The target was the helix-turn-helix domain-containing protein from Bacillales annotated as insertion element IS150 protein InsJ-like.

Target sequence: MGRKQTYSVEIKLQAVELYLSGEMGRYRRVAGKFNVDASQIVRWVRAYKQEGIDGLKEKRGLVGRKPKNPSDQEKIKRLEAEVAYLKKLLEAEKER

Starting nanobody, numbered sequentially along its chain: QVQLVESGGGLVQPGGSLRLSCAASGFTSVINYMGWYRQAPGKQRELVARFTLLGTTTYADSVKGRFTISGDNAKNTVYLQMNSLKPEDTAVYYCNARADDDDDPDAYYDYWGQGTQVTVSS

Here is the predicted structure of the unmutated complex.
Amino acid sequence: MGRKQTYSVEIKLQAVELYLSGEMGRYRRVAGKFNVDASQIVRWVRAYKQEGIDGLKEKRGLVGRKPKNPSDQEKIKRLEAEVAYLKKLLEAEKER
Amino acid sequence: QVQLVESGGGLVQPGGSLRLSCAASGFTSVINYMGWYRQAPGKQRELVARFTLLGTTTYADSVKGRFTISGDNAKNTVYLQMNSLKPEDTAVYYCNARADDDDDPDAYYDYWGQGTQVTVSS
């Protein structure tokens, strides 16, 4: 029997970071480095753009979900910056 | 319309400092990264520094330790603090941004500002 393949948040984040940096090229080159399909990189990048690091975590449902961080204030600051950035891009989108 | 507007260039003596700014507007897609390239006369355009959506920074070896890229998400602006400037830093500095096409995963857009001149004269 085959087993379900799962990827750690750290691996997904490394792939997203490599893609967003522009240093490795497009989805297929990045997918090759991580030995996954290019569609997987596309999904991880989209999830990160919509939900930040939470988009890369395995979904466990709303019940029982508890964020854990060693420095909540630092993570809150980072997340607030990401939300502000995305809100500005969404406001620009309304002008289409 | 997408616009990248640079400011902060000028003439400075060796050892001096300048701070470049690039304000972005009109984007309809999430920006993958913003950054600075430079081009001196007779040379190819080269990466100076890059700042990604994740907050990761990358620097050319020639500017490491002297230049700092940072972002202000509230203003949709990226900055380049340039310290300990040398004559070889003389160039036109271009703001750059890359965004994916939301409708076509095989397509992306590179955007460039008009450039700002930095001159370091001995």

All structures and binding effects described here were predicted by computation, not measured.

## Design 1: Tyr33Val and Asp100Trp

In the binder's CDR1, Tyr33 rested against target Ser21. In CDR3, Asp100 hydrogen-bonded to target Tyr19 and formed salt bridges with Arg26 and Lys49. With Tyr33Val and Asp100Trp, predicted affinity fell, and the starting design remained the parent. No reliable binding mode emerged. Removing a carboxylate between two positive groups was a plausible cause, but the edits were not separated.

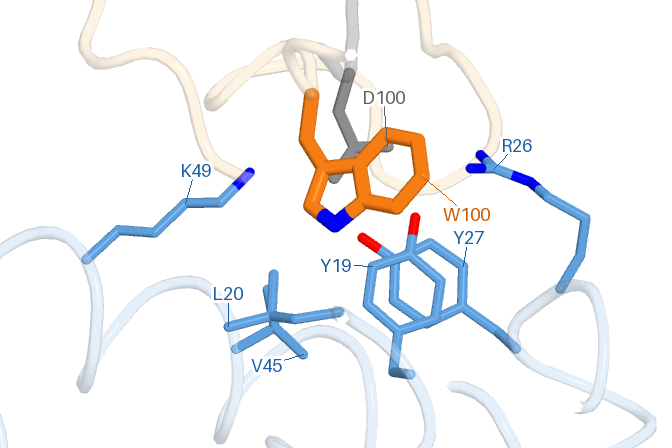
Asp100Trp overlaid on the parent's pose near Tyr19, Arg26 and Lys49, with the old side chain gray, the new one orange and target residues blue. Throughout, dashed lines are the polar contacts of just the one model drawn; the description keeps to bonds found in a majority of the models.

## Design 2: Ser29Asn

Ser29 in CDR1 had no persistent contact with the target. Ser29Asn was predicted to be tolerated, with no clear gain, and was not kept. Although the binder shifted, asparagine found no lasting partner either.

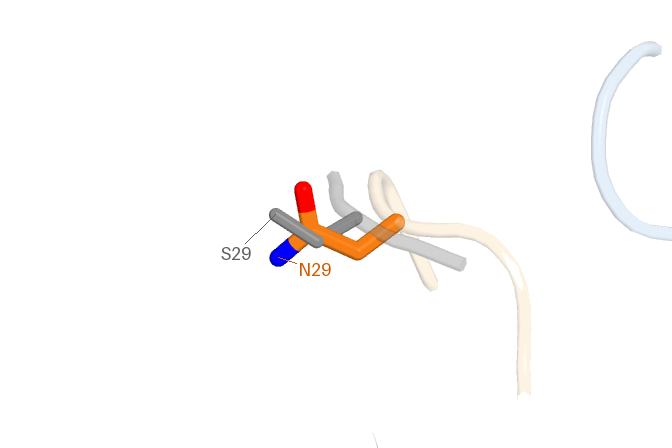
Ser29Asn, with no target residue near enough to be drawn.

## Design 3: Thr52Leu

Thr52 in CDR2 lay against target Leu20 and Ser21. Thr52Leu was computed to be unfavorable and was dropped. The binder could not be placed with confidence, perhaps because leucine needed more room than the compact threonine.

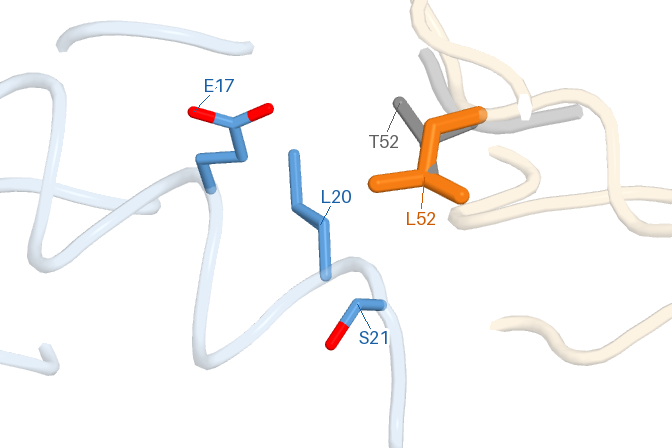
Thr52Leu overlaid on the parent's pose beside target Glu17, Leu20 and Ser21.

## Design 4: Thr56Ile and Pro105Met

Thr56 in CDR2 hydrogen-bonded to target Glu17, while Pro105 in CDR3 touched Tyr27 and made a backbone hydrogen bond with Arg26. Predicted affinity rose with Thr56Ile and Pro105Met, and this design became the parent.

In a shifted pose, Ile56 packed against target Glu17, Leu90 and Lys94, and Met105 reached Val42. Binder Thr52 now hydrogen-bonded to Glu17, and Arg50 gained a salt bridge with Glu23. Added nonpolar contact probably helped, though neither edit could be credited alone.

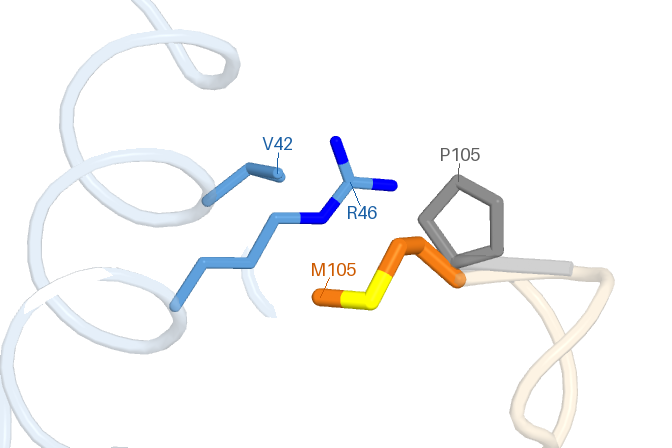
Pro105Met near target Val42 and Arg46, with the old binder overlaid on the new pose.

## Design 5: Asn32Val and Leu54Trp

Asn32 in CDR1 touched target Leu20 and hydrogen-bonded to Lys49. Leu54 in CDR2 sat against target Leu13, Glu17 and Tyr48. Asn32Val with Leu54Trp was expected to give a much weaker binder, so the parent stood. The predicted pose was unreliable. Valine lacked asparagine's hydrogen-bonding amide and tryptophan added bulk, either of which could have been responsible.

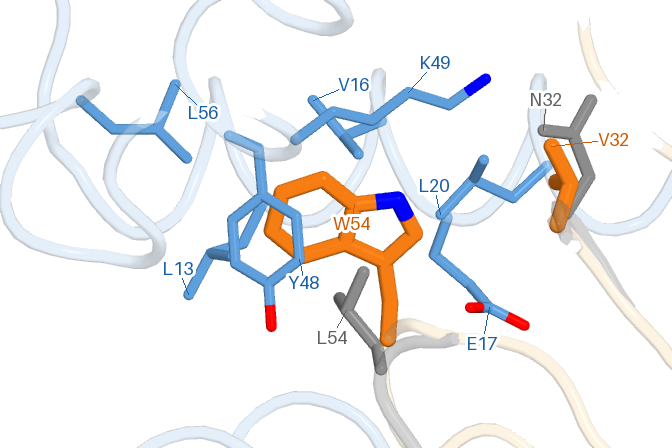
Leu54Trp and Asn32Val overlaid on the parent's pose near target Leu13, Glu17, Leu20, Tyr48 and Lys49.

## Design 6: Leu53Ser

Leu53 in CDR2 packed against target Leu20 and Tyr48. The predicted effect of Leu53Ser was strongly negative, and the edit was discarded. No convincing complex was found, suggesting that a small polar side chain could not cover this hydrophobic patch.

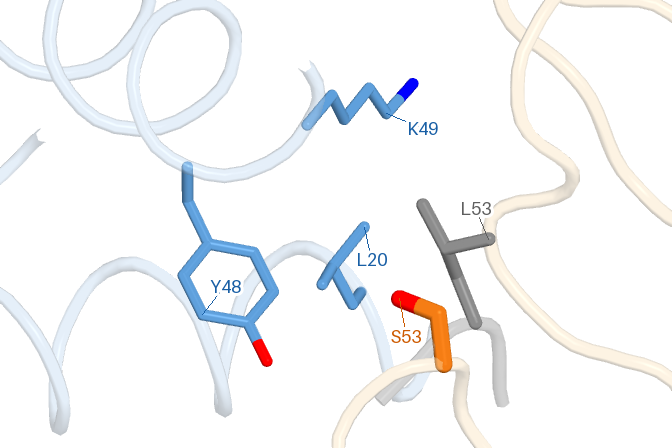
Leu53Ser beside target Leu20, Tyr48 and Lys49.

## Design 7: Asp100Glu

In the parent, Asp100 hydrogen-bonded to target Tyr19 and paired with Lys49. Asp100Glu, which added one methylene, was predicted to be severely damaging and was rejected.

Glu100 kept both interactions and added a hydrogen bond to Tyr27, but the binder moved and its Arg50 lost packing against target Glu23. The longer side chain may have displaced the interface, although these contacts hardly explained so large a predicted loss.

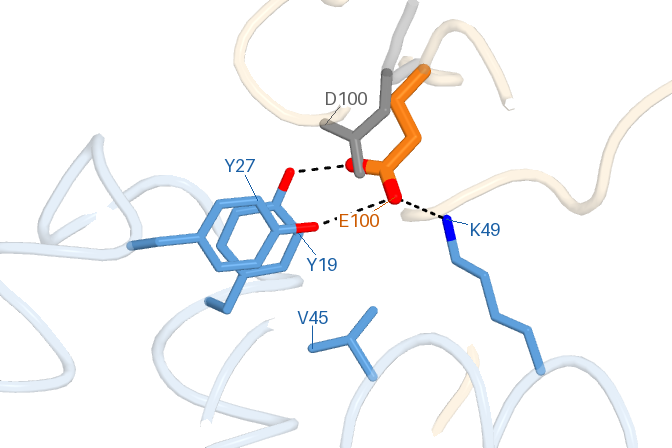
Asp100Glu among target Tyr19, Tyr27, Val45 and Lys49.

## Design 8: Leu53Gly

Leu53Gly removed the side chain that lay on target Leu20 and Tyr48. Predicted affinity fell sharply, and Leu53 stayed. As with serine, the pose was uncertain, which pointed to the loss of leucine's nonpolar surface as a shared cause.

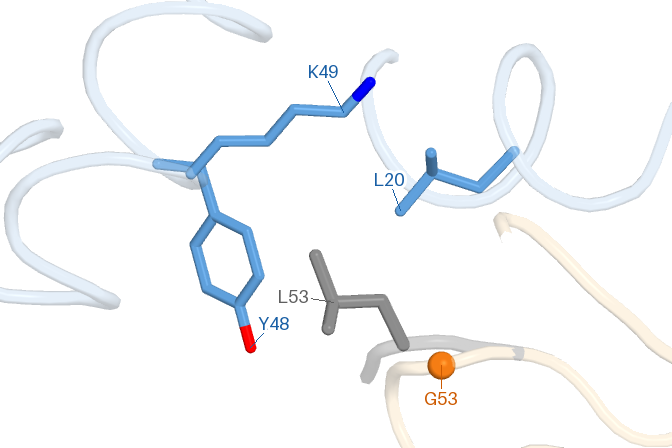
Leu53Gly next to target Leu20, Tyr48 and Lys49.

## Design 9: Asn32Phe

Asn32Phe put an aromatic ring in place of the amide that touched target Leu20 and bonded to Lys49. It was computed to be highly unfavorable and was not retained. No dependable pose resulted. Phenylalanine could not accept the lysine's hydrogen bond and may also have been too large.

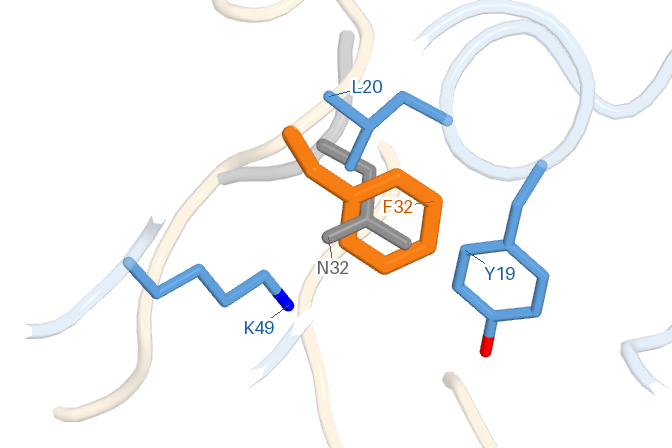
Asn32Phe overlaid on the parent's pose near target Tyr19, Leu20 and Lys49.

## Design 10: Asn32Asp and Leu53Phe

Binder Asn32 and Leu53 both touched target Leu20, with the first also reaching Lys49 and the second Tyr48. Together, Asn32Asp and Leu53Phe had a large negative predicted effect, leaving the parent unchanged. The complex could not be modelled reliably. Aspartate might have paired with Lys49, but a charge beside Leu20 or a crowded phenylalanine could have outweighed that.

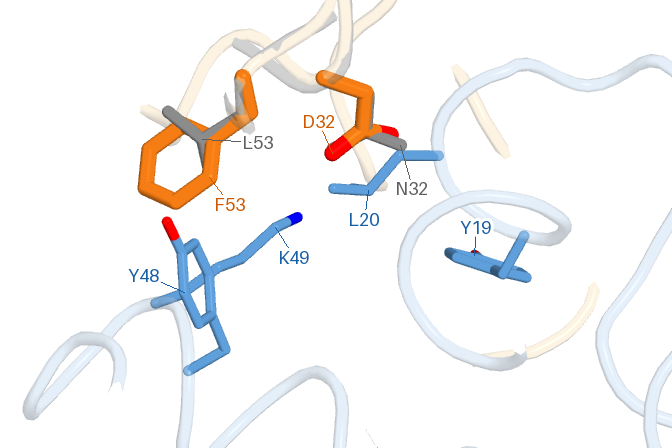
Leu53Phe and Asn32Asp overlaid on the parent's pose near target Leu20, Tyr48 and Lys49.

## Design 11: Arg50Gln and Asp106Gln

Arg50 in CDR2 touched target Ser21 and formed a salt bridge with Glu23, whereas Asp106 in CDR3 only grazed Arg26. The design with Arg50Gln and Asp106Gln was expected to be a weaker binder and was set aside.

Gln50 hydrogen-bonded to the Ser21 backbone, Gln106 made a backbone hydrogen bond with Arg26, and binder Leu54 gained contact with Leu20. These gains perhaps failed to offset the lost salt bridge, though neither edit was tested alone.

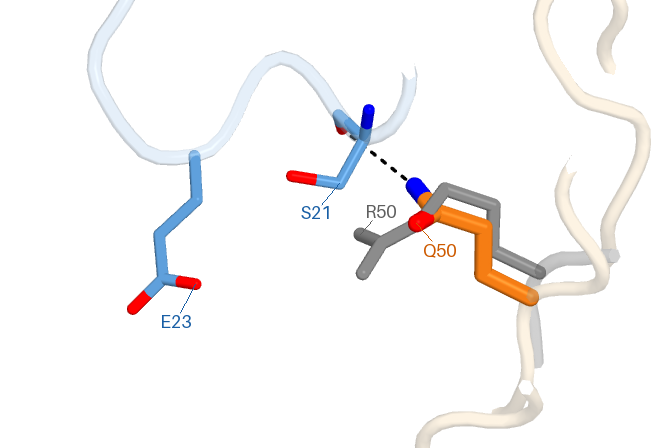
Arg50Gln beside target Ser21 and Glu23.

## Design 12: Leu54Val

Leu54Val shortened the side chain lying against target Leu13, Glu17 and Tyr48. It was predicted to be advantageous and was carried forward. Val54 touched the same three residues, so the contacts did not explain the gain. The smaller side chain may simply have fitted more easily.

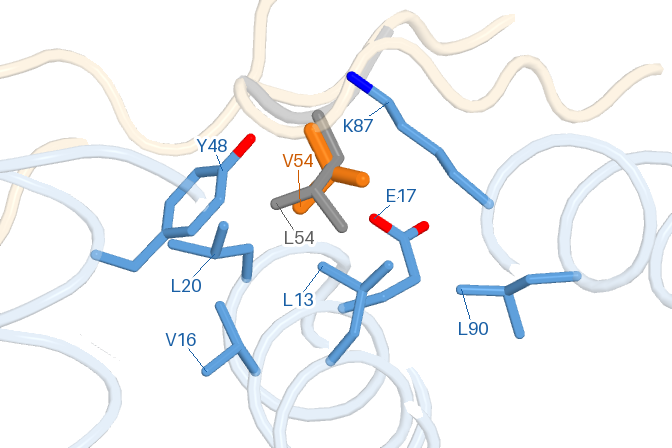
Leu54Val among target Leu13, Val16, Glu17, Leu20 and Tyr48.

## Design 13: Gly55Glu

Gly55 in CDR2 made no lasting contact with the target. Gly55Glu was computed to be favorable, giving a new parent.

Glu55 packed against target Lys87 and formed a salt bridge with it. Binder Ile56 also reached Lys87, Thr58 hydrogen-bonded to Lys94, and Asp106 paired with Arg28. The added negative charge probably helped anchor CDR2 to this lysine-bearing helix.

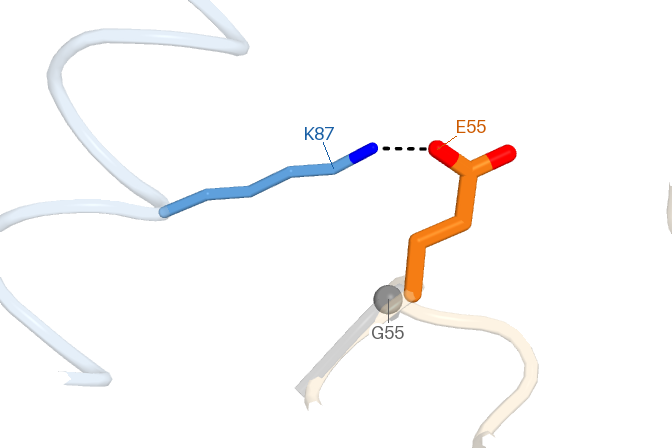
Gly55Glu beside target Lys87.

## Design 14: Asp106Pro

Binder Asp106 now formed a salt bridge with target Arg28. With Asp106Pro, predicted affinity fell steeply, and the aspartate was kept.

Pro106 packed against target Tyr19, Met24 and Tyr27 in an altered pose, while binder Arg50 and Thr52 lost their packing on Ser21 and Val54 left Leu13. Proline removed the charge and probably reshaped CDR3, with consequences that reached CDR2.

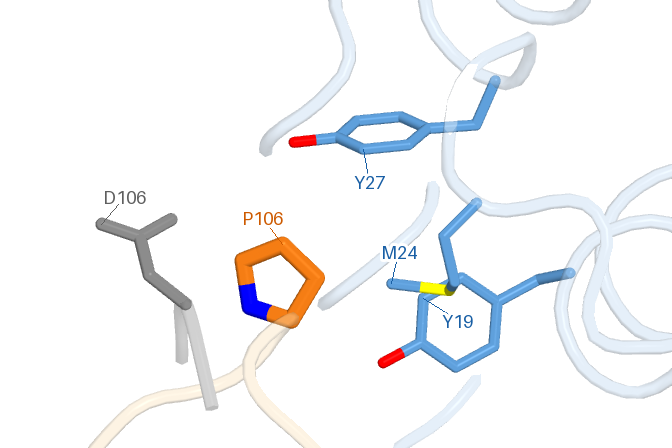
Asp106Pro near target Tyr19, Met24 and Tyr27, with the old binder overlaid on the new pose.

## Design 15: Val30Gln and Asn32Tyr

In CDR1, Val30 leaned on target Lys49, and Asn32 bonded to that lysine while touching Leu20. Val30Gln with Asn32Tyr was predicted to be very damaging and was not adopted. No trustworthy pose was obtained. The result echoed Asn32Phe, suggesting a poor fit for rings there, but Gln30 may have contributed.

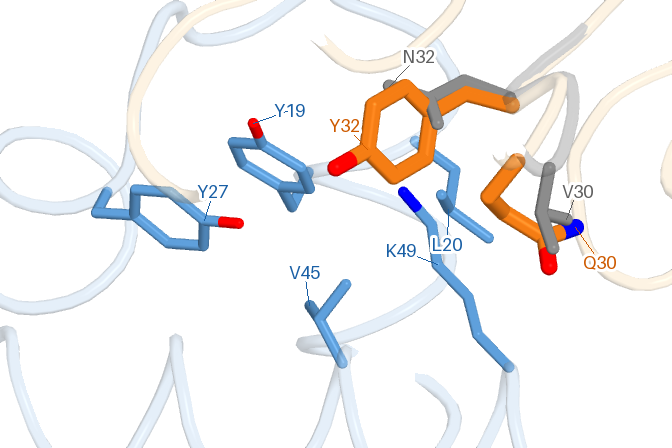
Asn32Tyr and Val30Gln overlaid on the parent's pose near target Tyr19, Leu20 and Lys49.

## Design 16: Val54Trp

Binder Val54 touched target Leu13, Glu17 and Tyr48 and made a backbone hydrogen bond with Lys87. The predicted effect of Val54Trp was strongly negative, so valine remained. The binder had no well-defined placement. Valine, leucine and tryptophan fared progressively worse here, consistent with a site of limited size.

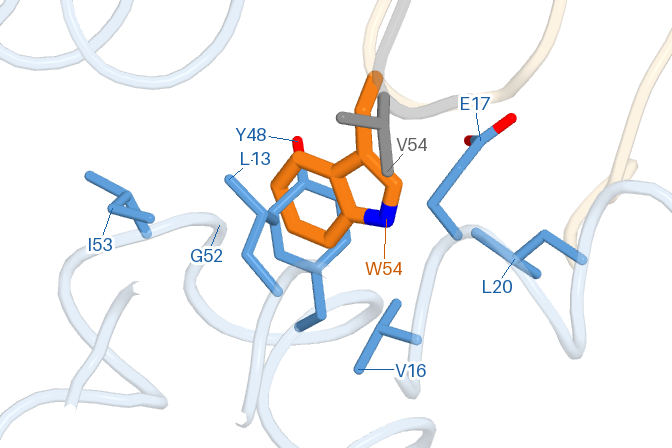
Val54Trp overlaid on the parent's pose near target Leu13, Val16, Glu17, Leu20 and Tyr48.

## The final design

The best was design 13, carrying Leu54Val, Gly55Glu, Thr56Ile and Pro105Met. Its interface was modelled with confidence, and it was expected to be a much stronger binder than the starting nanobody.

Final sequence: QVQLVESGGGLVQPGGSLRLSCAASGFTSVINYMGWYRQAPGKQRELVARFTLVEITTYADSVKGRFTISGDNAKNTVYLQMNSLKPEDTAVYYCNARADDDDDMDAYYDYWGQGTQVTVSS

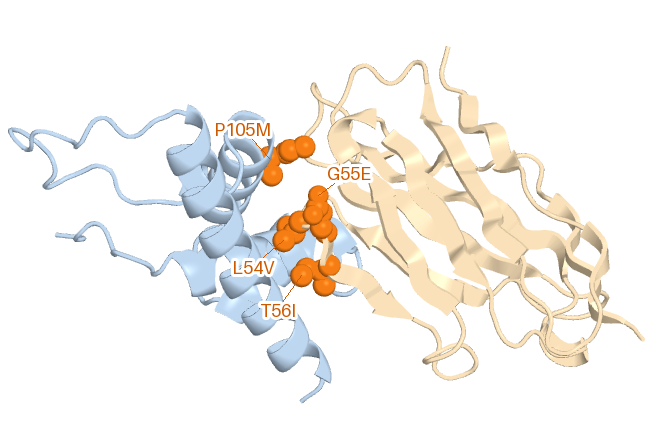
The final complex, with the target pale blue, the binder pale orange and the changed side chains as orange spheres.

The predictions favored a closely fitted CDR2: compact Thr52 near target Glu17 and Ser21, Leu53 on Leu20 and Tyr48, and small, nonpolar Val54 by Leu13. Ile56, reaching target Leu90, and Met105, reaching Val42, were favorable as a pair. Around this packing, the preferred binder offered complementary polar groups: Asn32 for target Lys49, Arg50 for Glu23, Glu55 for Lys87, Asp106 for Arg28, and the short Asp100 for Tyr19, Arg26 and Lys49.

The predictions argued against aromatic rings at binder positions 32 and 54, leucine at 52, serine or glycine at 53, a longer acid at 100 and proline at 106.